A nanobody against an Aliamphritea copper-binding protein

The starting design was a nanobody (VHH) of 113 residues, set against the strands and neighbouring loops of a plastocyanin/azurin family copper-binding protein from Aliamphritea. Numbering runs sequentially along each chain and follows no antibody scheme. All structures and binding effects here were computed, and however plausible, none was measured.

Starting binder: QVQLVESGGGLVQPGRSLRLSCAASGYDLGKYYVAWYRQAPGKQRELVASIFLTPLINYADSVKGRFTISRDNGKNTVYLQMNSLKPEDTAVYYCNVPVDDYWGQGTQVTVSS

Target: MKISLMLVVVMGLAGVNSFAQEYEIGQKNKEFTVKELTVRVGDKMTFTNQDPFFHNIYSLSESQSFDLGSYPKGNQRSVVAEKPGTLTVECAIHPNMQMTIHVEE

In CDR1, the binder's Tyr33 lay against target Asn56, Ser70, Ala92 and Ile93 and hydrogen-bonded to Ser70. In CDR2, Phe52, Pro55 and Leu56 together covered target Tyr58, Leu60, Asp67 and Ala92, while Asn58 hydrogen-bonded to the backbone of Asp67 and touched Gly69. In CDR3, Pro98 and Val99 rested on target Ile93. From the framework, Tyr37 met target Phe54 and Ser70, and Leu47 met Gly69. Each new design was made from, and compared with, the best so far, called the template.

With Tyr33 to Gln in CDR1, predicted binding suffered. No reliable placement emerged for the variant. Glutamine can form hydrogen bonds, but it probably could not replace the broad ring that had spanned target Asn56, Ser70, Ala92 and Ile93.

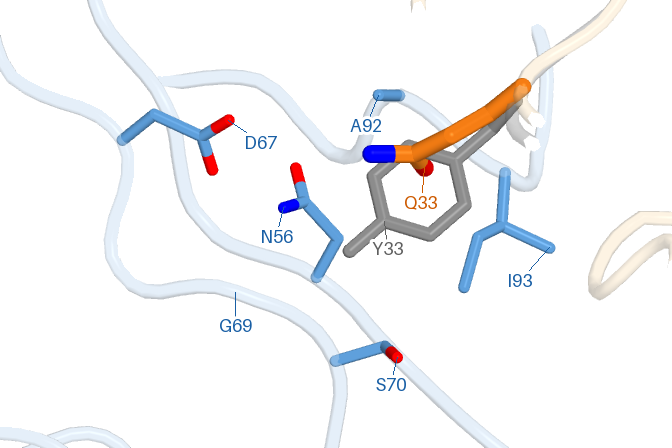
Tyr33 to Gln laid onto the template's pose near target Asn56, Ser70, Ala92 and Ile93, with the old side chain gray, the new one orange and target residues blue. Here and below, any dashes link polar atoms that lie close in one sampled model; the text goes by what most predictions agree on, which may be fewer bonds.

When introduced into CDR2, Phe52 to Gly impaired modelled binding. The phenyl ring had sat against target Tyr58 and Ala92, and without it the pose was uncertain. Glycine presumably left that hydrophobic surface uncovered and may have loosened the loop.

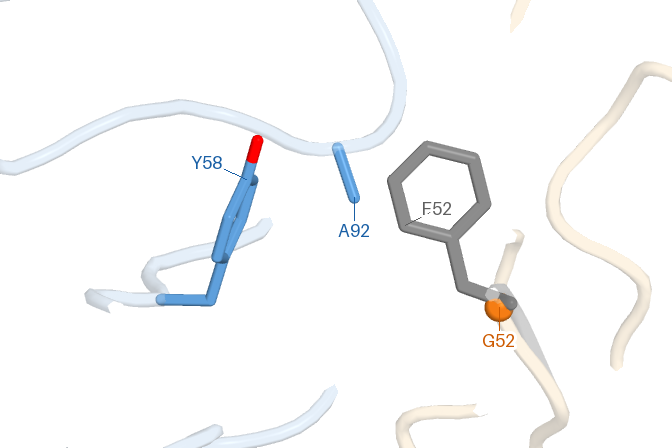
Phe52 to Gly laid onto the template's pose, with target Tyr58 and Ala92.

Expected binding, given Tyr33 to Glu and Leu56 to Gly, dropped. One mutation put a charge where a ring had met target Ala92 and Ile93, and the other removed the side chain lying on target Tyr58, Leu60 and Asp67. The complex could not be modelled with confidence, and either change could have been responsible.

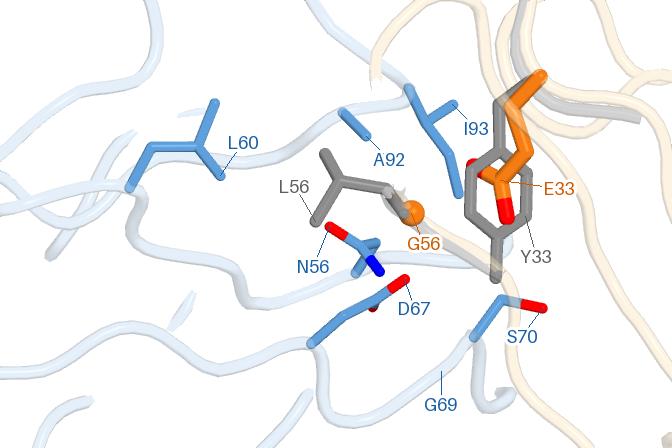
Tyr33 to Glu and Leu56 to Gly laid onto the template's pose, with target residues including Leu60, Asp67, Ser70 and Ile93.

With Phe52 to Glu, predicted binding suffered. Again there was no dependable pose. A carboxylate is costly to bury, and it was probably a poor substitute for a ring against target Tyr58 and Ala92, especially with the acidic Asp67 nearby.

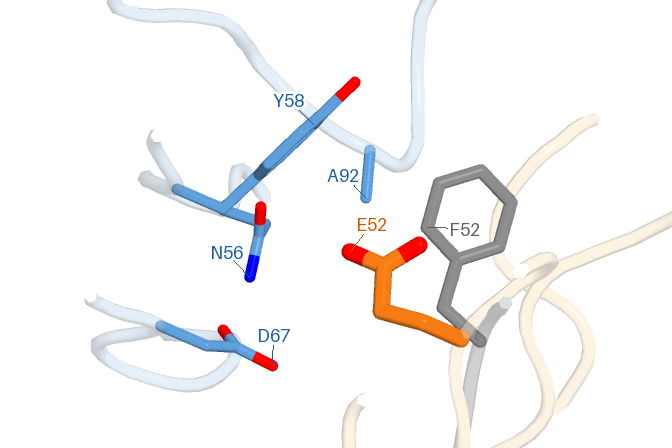
Phe52 to Glu laid onto the template's pose, with target Asn56, Tyr58, Asp67 and Ala92.

Introducing Asn58 to His in CDR2 improved modelled binding. Histidine kept the hydrogen bond to the backbone of target Asp67, added one to the backbone of Gly69, and extended the packing to Leu68. Target glycine leaves the strand's main chain accessible, which likely suited a compact, flat ring with polar nitrogens. This design became the template.

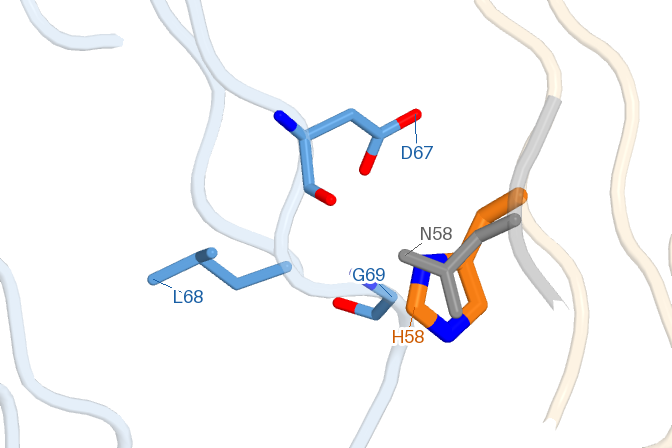
Asn58 to His beside target Asp67, Leu68 and Gly69.

Expected binding, given Phe52 to Ile and His58 to Trp, dropped sharply. Isoleucine lacked the flat face that had met target Tyr58 and Ala92, and tryptophan may have been too bulky for histidine's place along target Asp67 to Gly69. With the pose unresolved and both changed together, the loss could not be assigned.

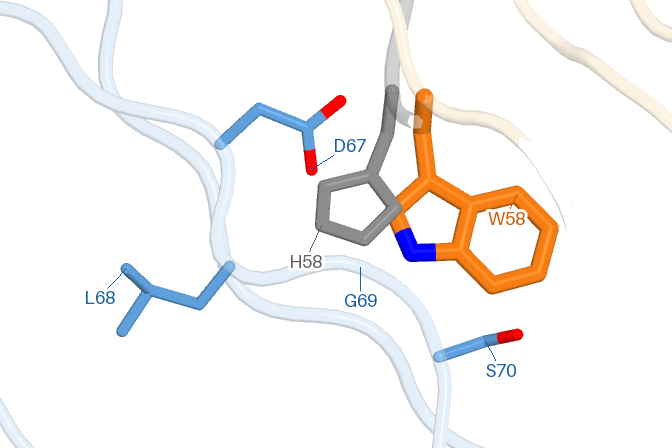
His58 to Trp beside target Asp67, Leu68, Gly69 and Ser70.

With Leu56 to Val in CDR2 and Pro98 to Gly in CDR3, predicted binding improved. Valine stayed on target Tyr58 and Leu60 but no longer reached Asp67. Glycine only grazed target Ile93, where proline had packed, and His94. Meanwhile the binder's Val99 moved from target Ile93 to Pro95, and its Trp103 came onto target Phe54. A more flexible CDR3 may have allowed this resettling, though neither mutation was tried alone. Both were carried forward.

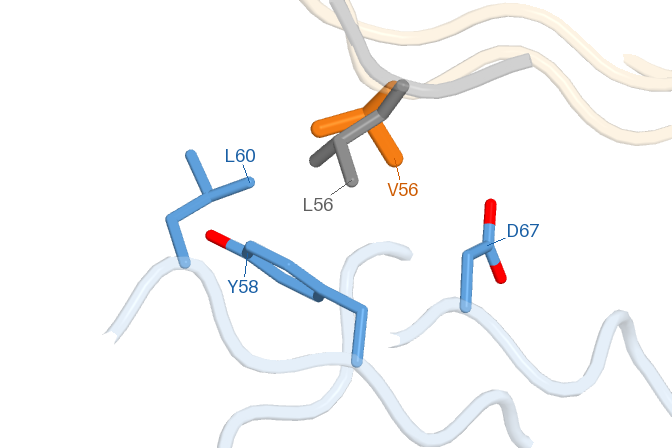
Leu56 to Val beside target Tyr58, Leu60 and Asp67.

When introduced into this template, Tyr33 to Thr severely impaired modelled binding. No convincing complex remained. Threonine kept a hydroxyl, but was probably too short to reach target Ser70 while also covering Ala92 and Ile93.

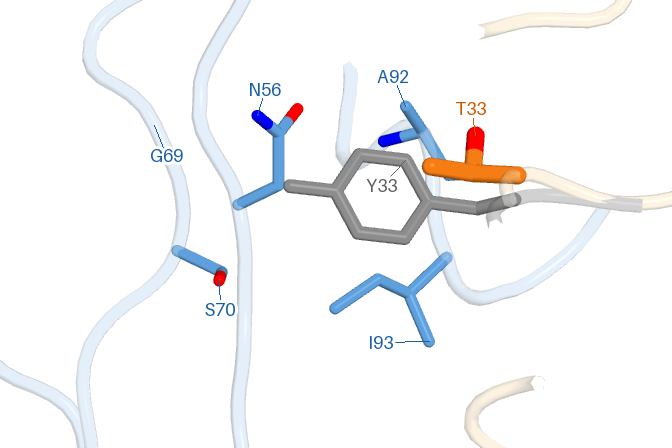
Tyr33 to Thr laid onto the template's pose, with target Asn56, Gly69, Ser70, Ala92 and Ile93.

Expected binding, given Phe52 to Tyr, fell steeply. The ring kept target Ala92 but lost Tyr58, and the whole binder shifted. Its Tyr33 gave up target Ile93 and the hydrogen bond to Ser70, bonding instead to Asn56 and Asp67, and its Tyr37 left target Phe54. The site apparently could not accommodate even an added hydroxyl, and the new hydrogen bonds did not compensate.

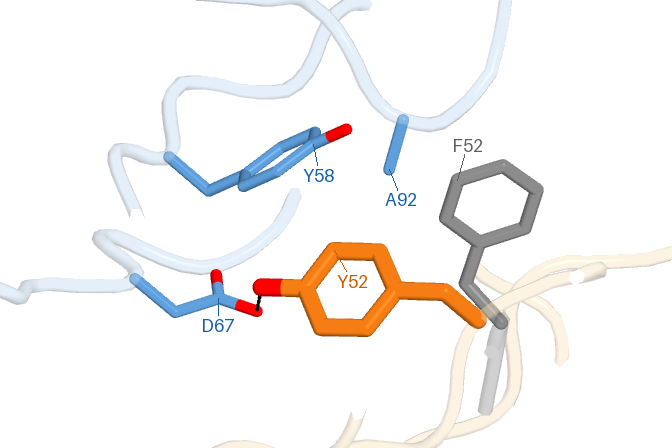
Phe52 to Tyr beside target Tyr58, Asp67 and Ala92.

With His58 to Arg, predicted binding suffered badly. The variant's position on the target was uncertain. Arginine might seem a natural partner for target Asp67, but histidine had bonded to that residue's backbone, and a long, flexible side chain probably fitted the strand less well than a short one.

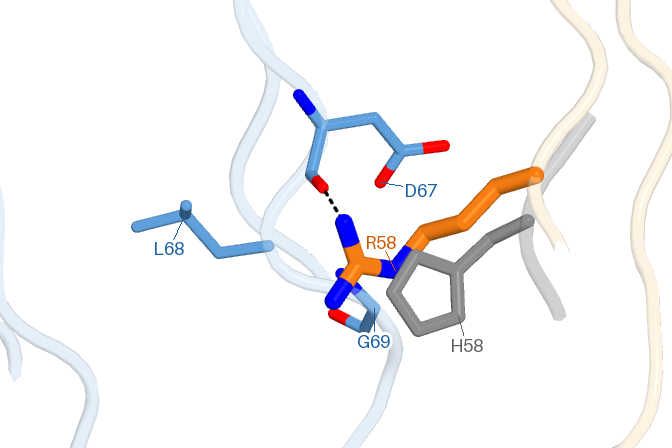
His58 to Arg beside target Asp67, Leu68 and Gly69.

Introduced together, Pro55 to Ile in CDR2 and Asp101 to Trp in CDR3 greatly impaired modelled binding. Proline had rested on target Leu60, and aspartate had only brushed target Phe53. The larger hydrophobic side chains yielded no trustworthy pose. A changed CDR2 turn or crowding by tryptophan could account for this, but the two were not separated.

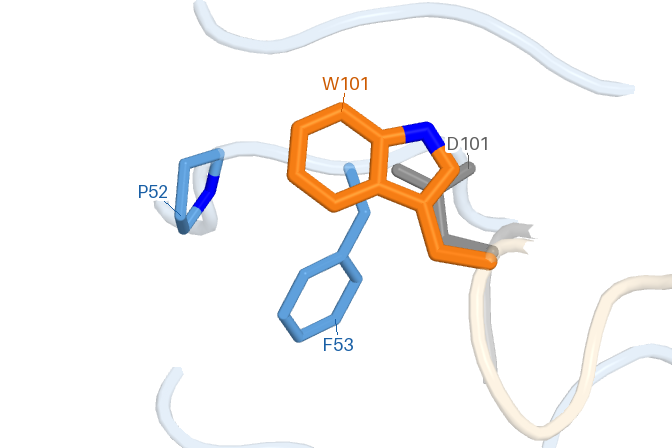
Asp101 to Trp laid onto the template's pose, with target Pro52 and Phe53.

Expected binding, given Leu53 to Lys in CDR2, rose. Leucine had made no persistent contact with the target, and lysine just skimmed target Tyr58, so the contacts hardly explained the gain. A partly exposed position may simply have suited a long chain with a charged tip. Lys53 joined the template.

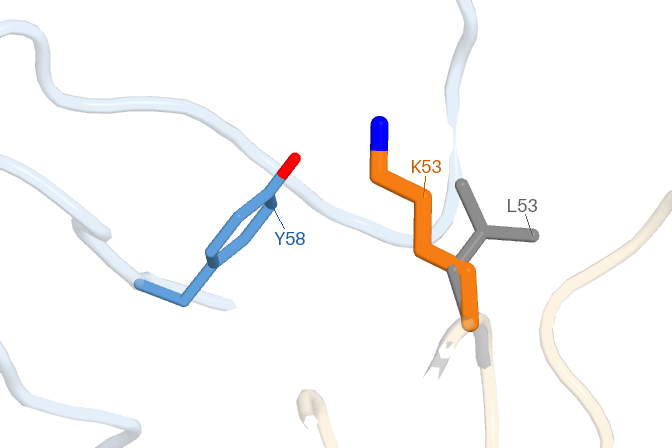
Leu53 to Lys beside target Tyr58.

With Phe52 to Gly on this newer template, predicted binding suffered heavily. As before, removing the ring from target Tyr58 and Ala92 left no secure placement. The mutations gathered since had evidently not made it dispensable.

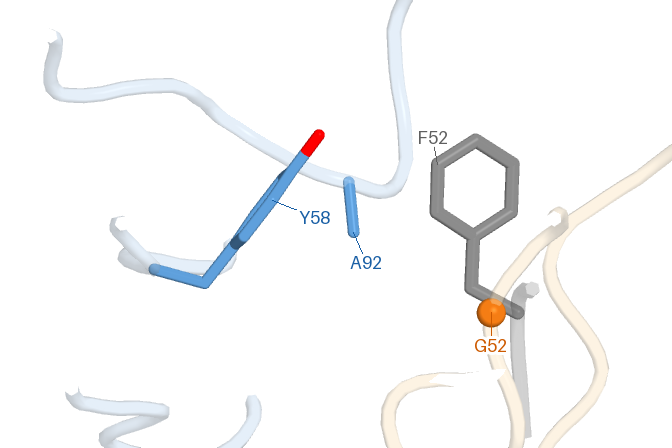
Phe52 to Gly laid onto the template's pose, with target Tyr58 and Ala92.

When introduced alone, Tyr33 to Ser strongly impaired modelled binding. The pose was again in doubt. Like threonine, serine offered a hydroxyl without the ring, and probably left a gap over target Asn56, Ser70, Ala92 and Ile93.

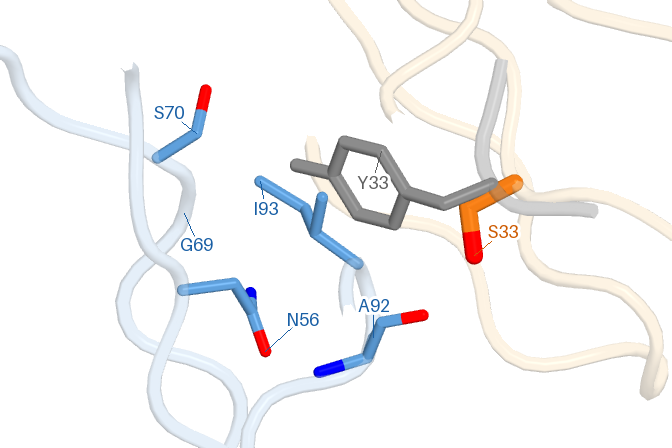
Tyr33 to Ser laid onto the template's pose, with target Asn56, Gly69, Ser70, Ala92 and Ile93.

Expected binding, given Tyr33 to Leu, Pro55 to Gly and Val56 to Ile, dropped a long way. The mutations altered both the packing on target Ala92 and Ile93 and the CDR2 turn over target Tyr58 and Leu60, and no reliable complex was found. The result fitted the other losses of Tyr33, but could not show whether leucine alone would have served.

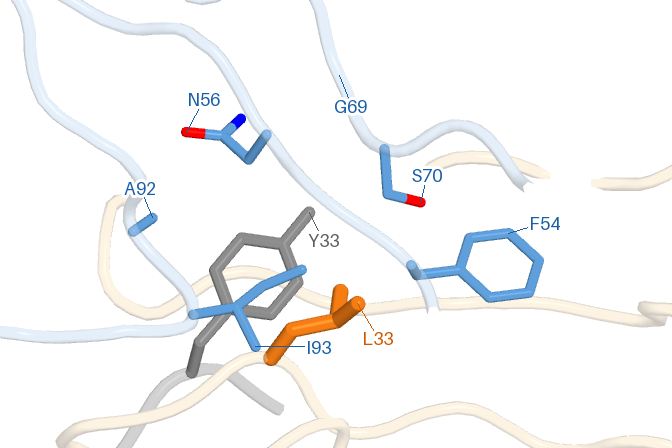
Tyr33 to Leu among target Phe54, Asn56, Gly69, Ser70, Ala92 and Ile93.

With Gly30 to Ser in CDR1, Val56 to Leu in CDR2 and Val99 to Asp in CDR3, predicted binding improved. Position 30 made no steady contact before or after. The restored leucine reached target Asp67 again, alongside Tyr58 and Leu60. Where valine had lain on target Pro95, aspartate formed a salt bridge with Lys30 and both packed against and hydrogen-bonded to His94. The binder's Lys53 also settled onto target Tyr58, while its Pro55 left Leu60. The charge pairing was an appealing explanation, though this design alone could not apportion credit. All three mutations were kept.

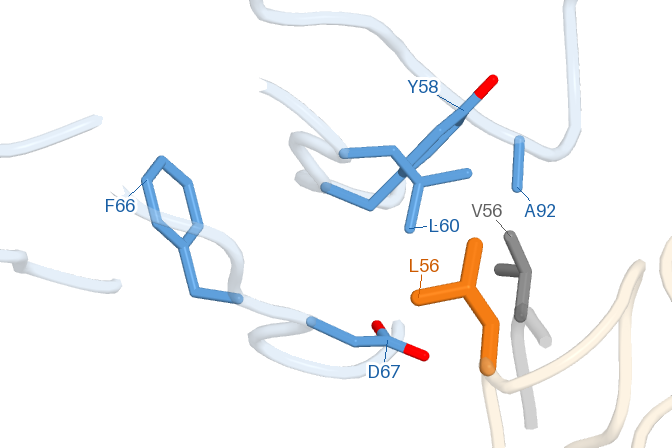
Val56 to Leu among target Tyr58, Leu60, Phe66, Asp67 and Ala92.

Introducing Asp99 to Thr impaired modelled binding. Threonine held neither target Lys30 nor His94. The binder's Asp100 took over the salt bridge, but its Lys53 lost target Tyr58 and its His58 lost the hydrogen bond to Gly69. This single mutation suggested that aspartate mattered at position 99 specifically, and that a neighbouring acid could not fully stand in.

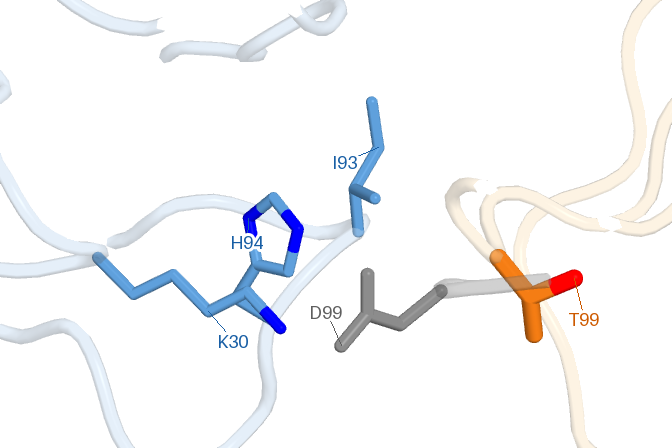
Asp99 to Thr beside target Lys30, Ile93 and His94.

Expected binding, given Leu56 to Val and Asp99 to Asn, dropped. Valine again fell short of target Asp67, and the binder's Pro55 returned to Leu60 as its Lys53 left Tyr58. Asparagine, similar to aspartate in shape but neutral, only brushed target Lys30, His94 and their neighbours. Losing the charge probably contributed, although the valine may have too.

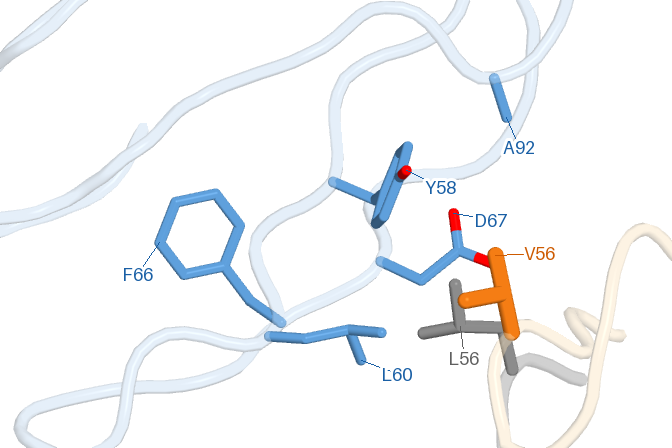
Leu56 to Val among target Tyr58, Leu60, Phe66, Asp67 and Ala92.

With Tyr33 to Ser, Phe52 to Leu and Leu56 to Gln, predicted binding suffered severely. The binder moved to a different pose, with serine scarcely meeting target Ile93 and Pro95, leucine packing on those same residues, and glutamine hydrogen-bonding to target Tyr58. The binder's Tyr37 lost its bond to target Ser70, and its Leu47 slid from Gly69 toward Asn56 and Ile93. Losing both aromatic rings likely cost the binder its register, though no single mutation could be blamed.

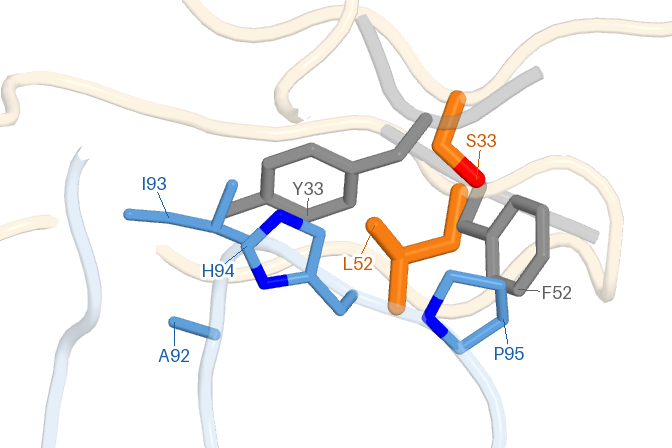
Tyr33 to Ser and Phe52 to Leu, with the template laid onto the new pose near target Ala92, Ile93, His94 and Pro95.

The best design overall carried Gly30 to Ser, Leu53 to Lys, Asn58 to His, Pro98 to Gly and Val99 to Asp, with Leu56 back as it began. It was predicted to bind far better than the starting design, and its interface was modelled with confidence.

Final binder: QVQLVESGGGLVQPGRSLRLSCAASGYDLSKYYVAWYRQAPGKQRELVASIFKTPLIHYADSVKGRFTISRDNGKNTVYLQMNSLKPEDTAVYYCNVGDDDYWGQGTQVTVSS

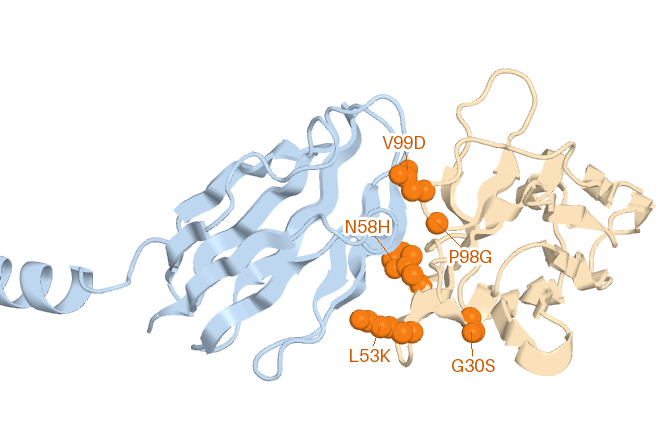
The whole final complex, with the target pale blue, the binder pale orange and the side chains that differ from the start as orange spheres.

The predictions favor a binder built around two aromatic residues: Tyr33, covering target Asn56, Ser70, Ala92 and Ile93, and Phe52, against target Tyr58 and Ala92. Around them they favor a compact polar ring, His58, along the backbone of target Asp67 to Gly69, and an acid, Asp99, facing target Lys30 and His94. Lys53 and an aliphatic residue at 56 suited the patch at target Tyr58 and Leu60, although leucine and valine were never compared alone, and Ser30 and Gly98 were likewise never isolated. Framework Tyr37, Gln44, Arg45, Leu47 and Trp103 completed the interface over target Phe54, Gly69, Ser70 and Pro72, but went untested. The predictions argue against shrinking either aromatic residue or making it charged, adding a hydroxyl at 52, placing a long or bulky side chain at 58, and neutralizing 99.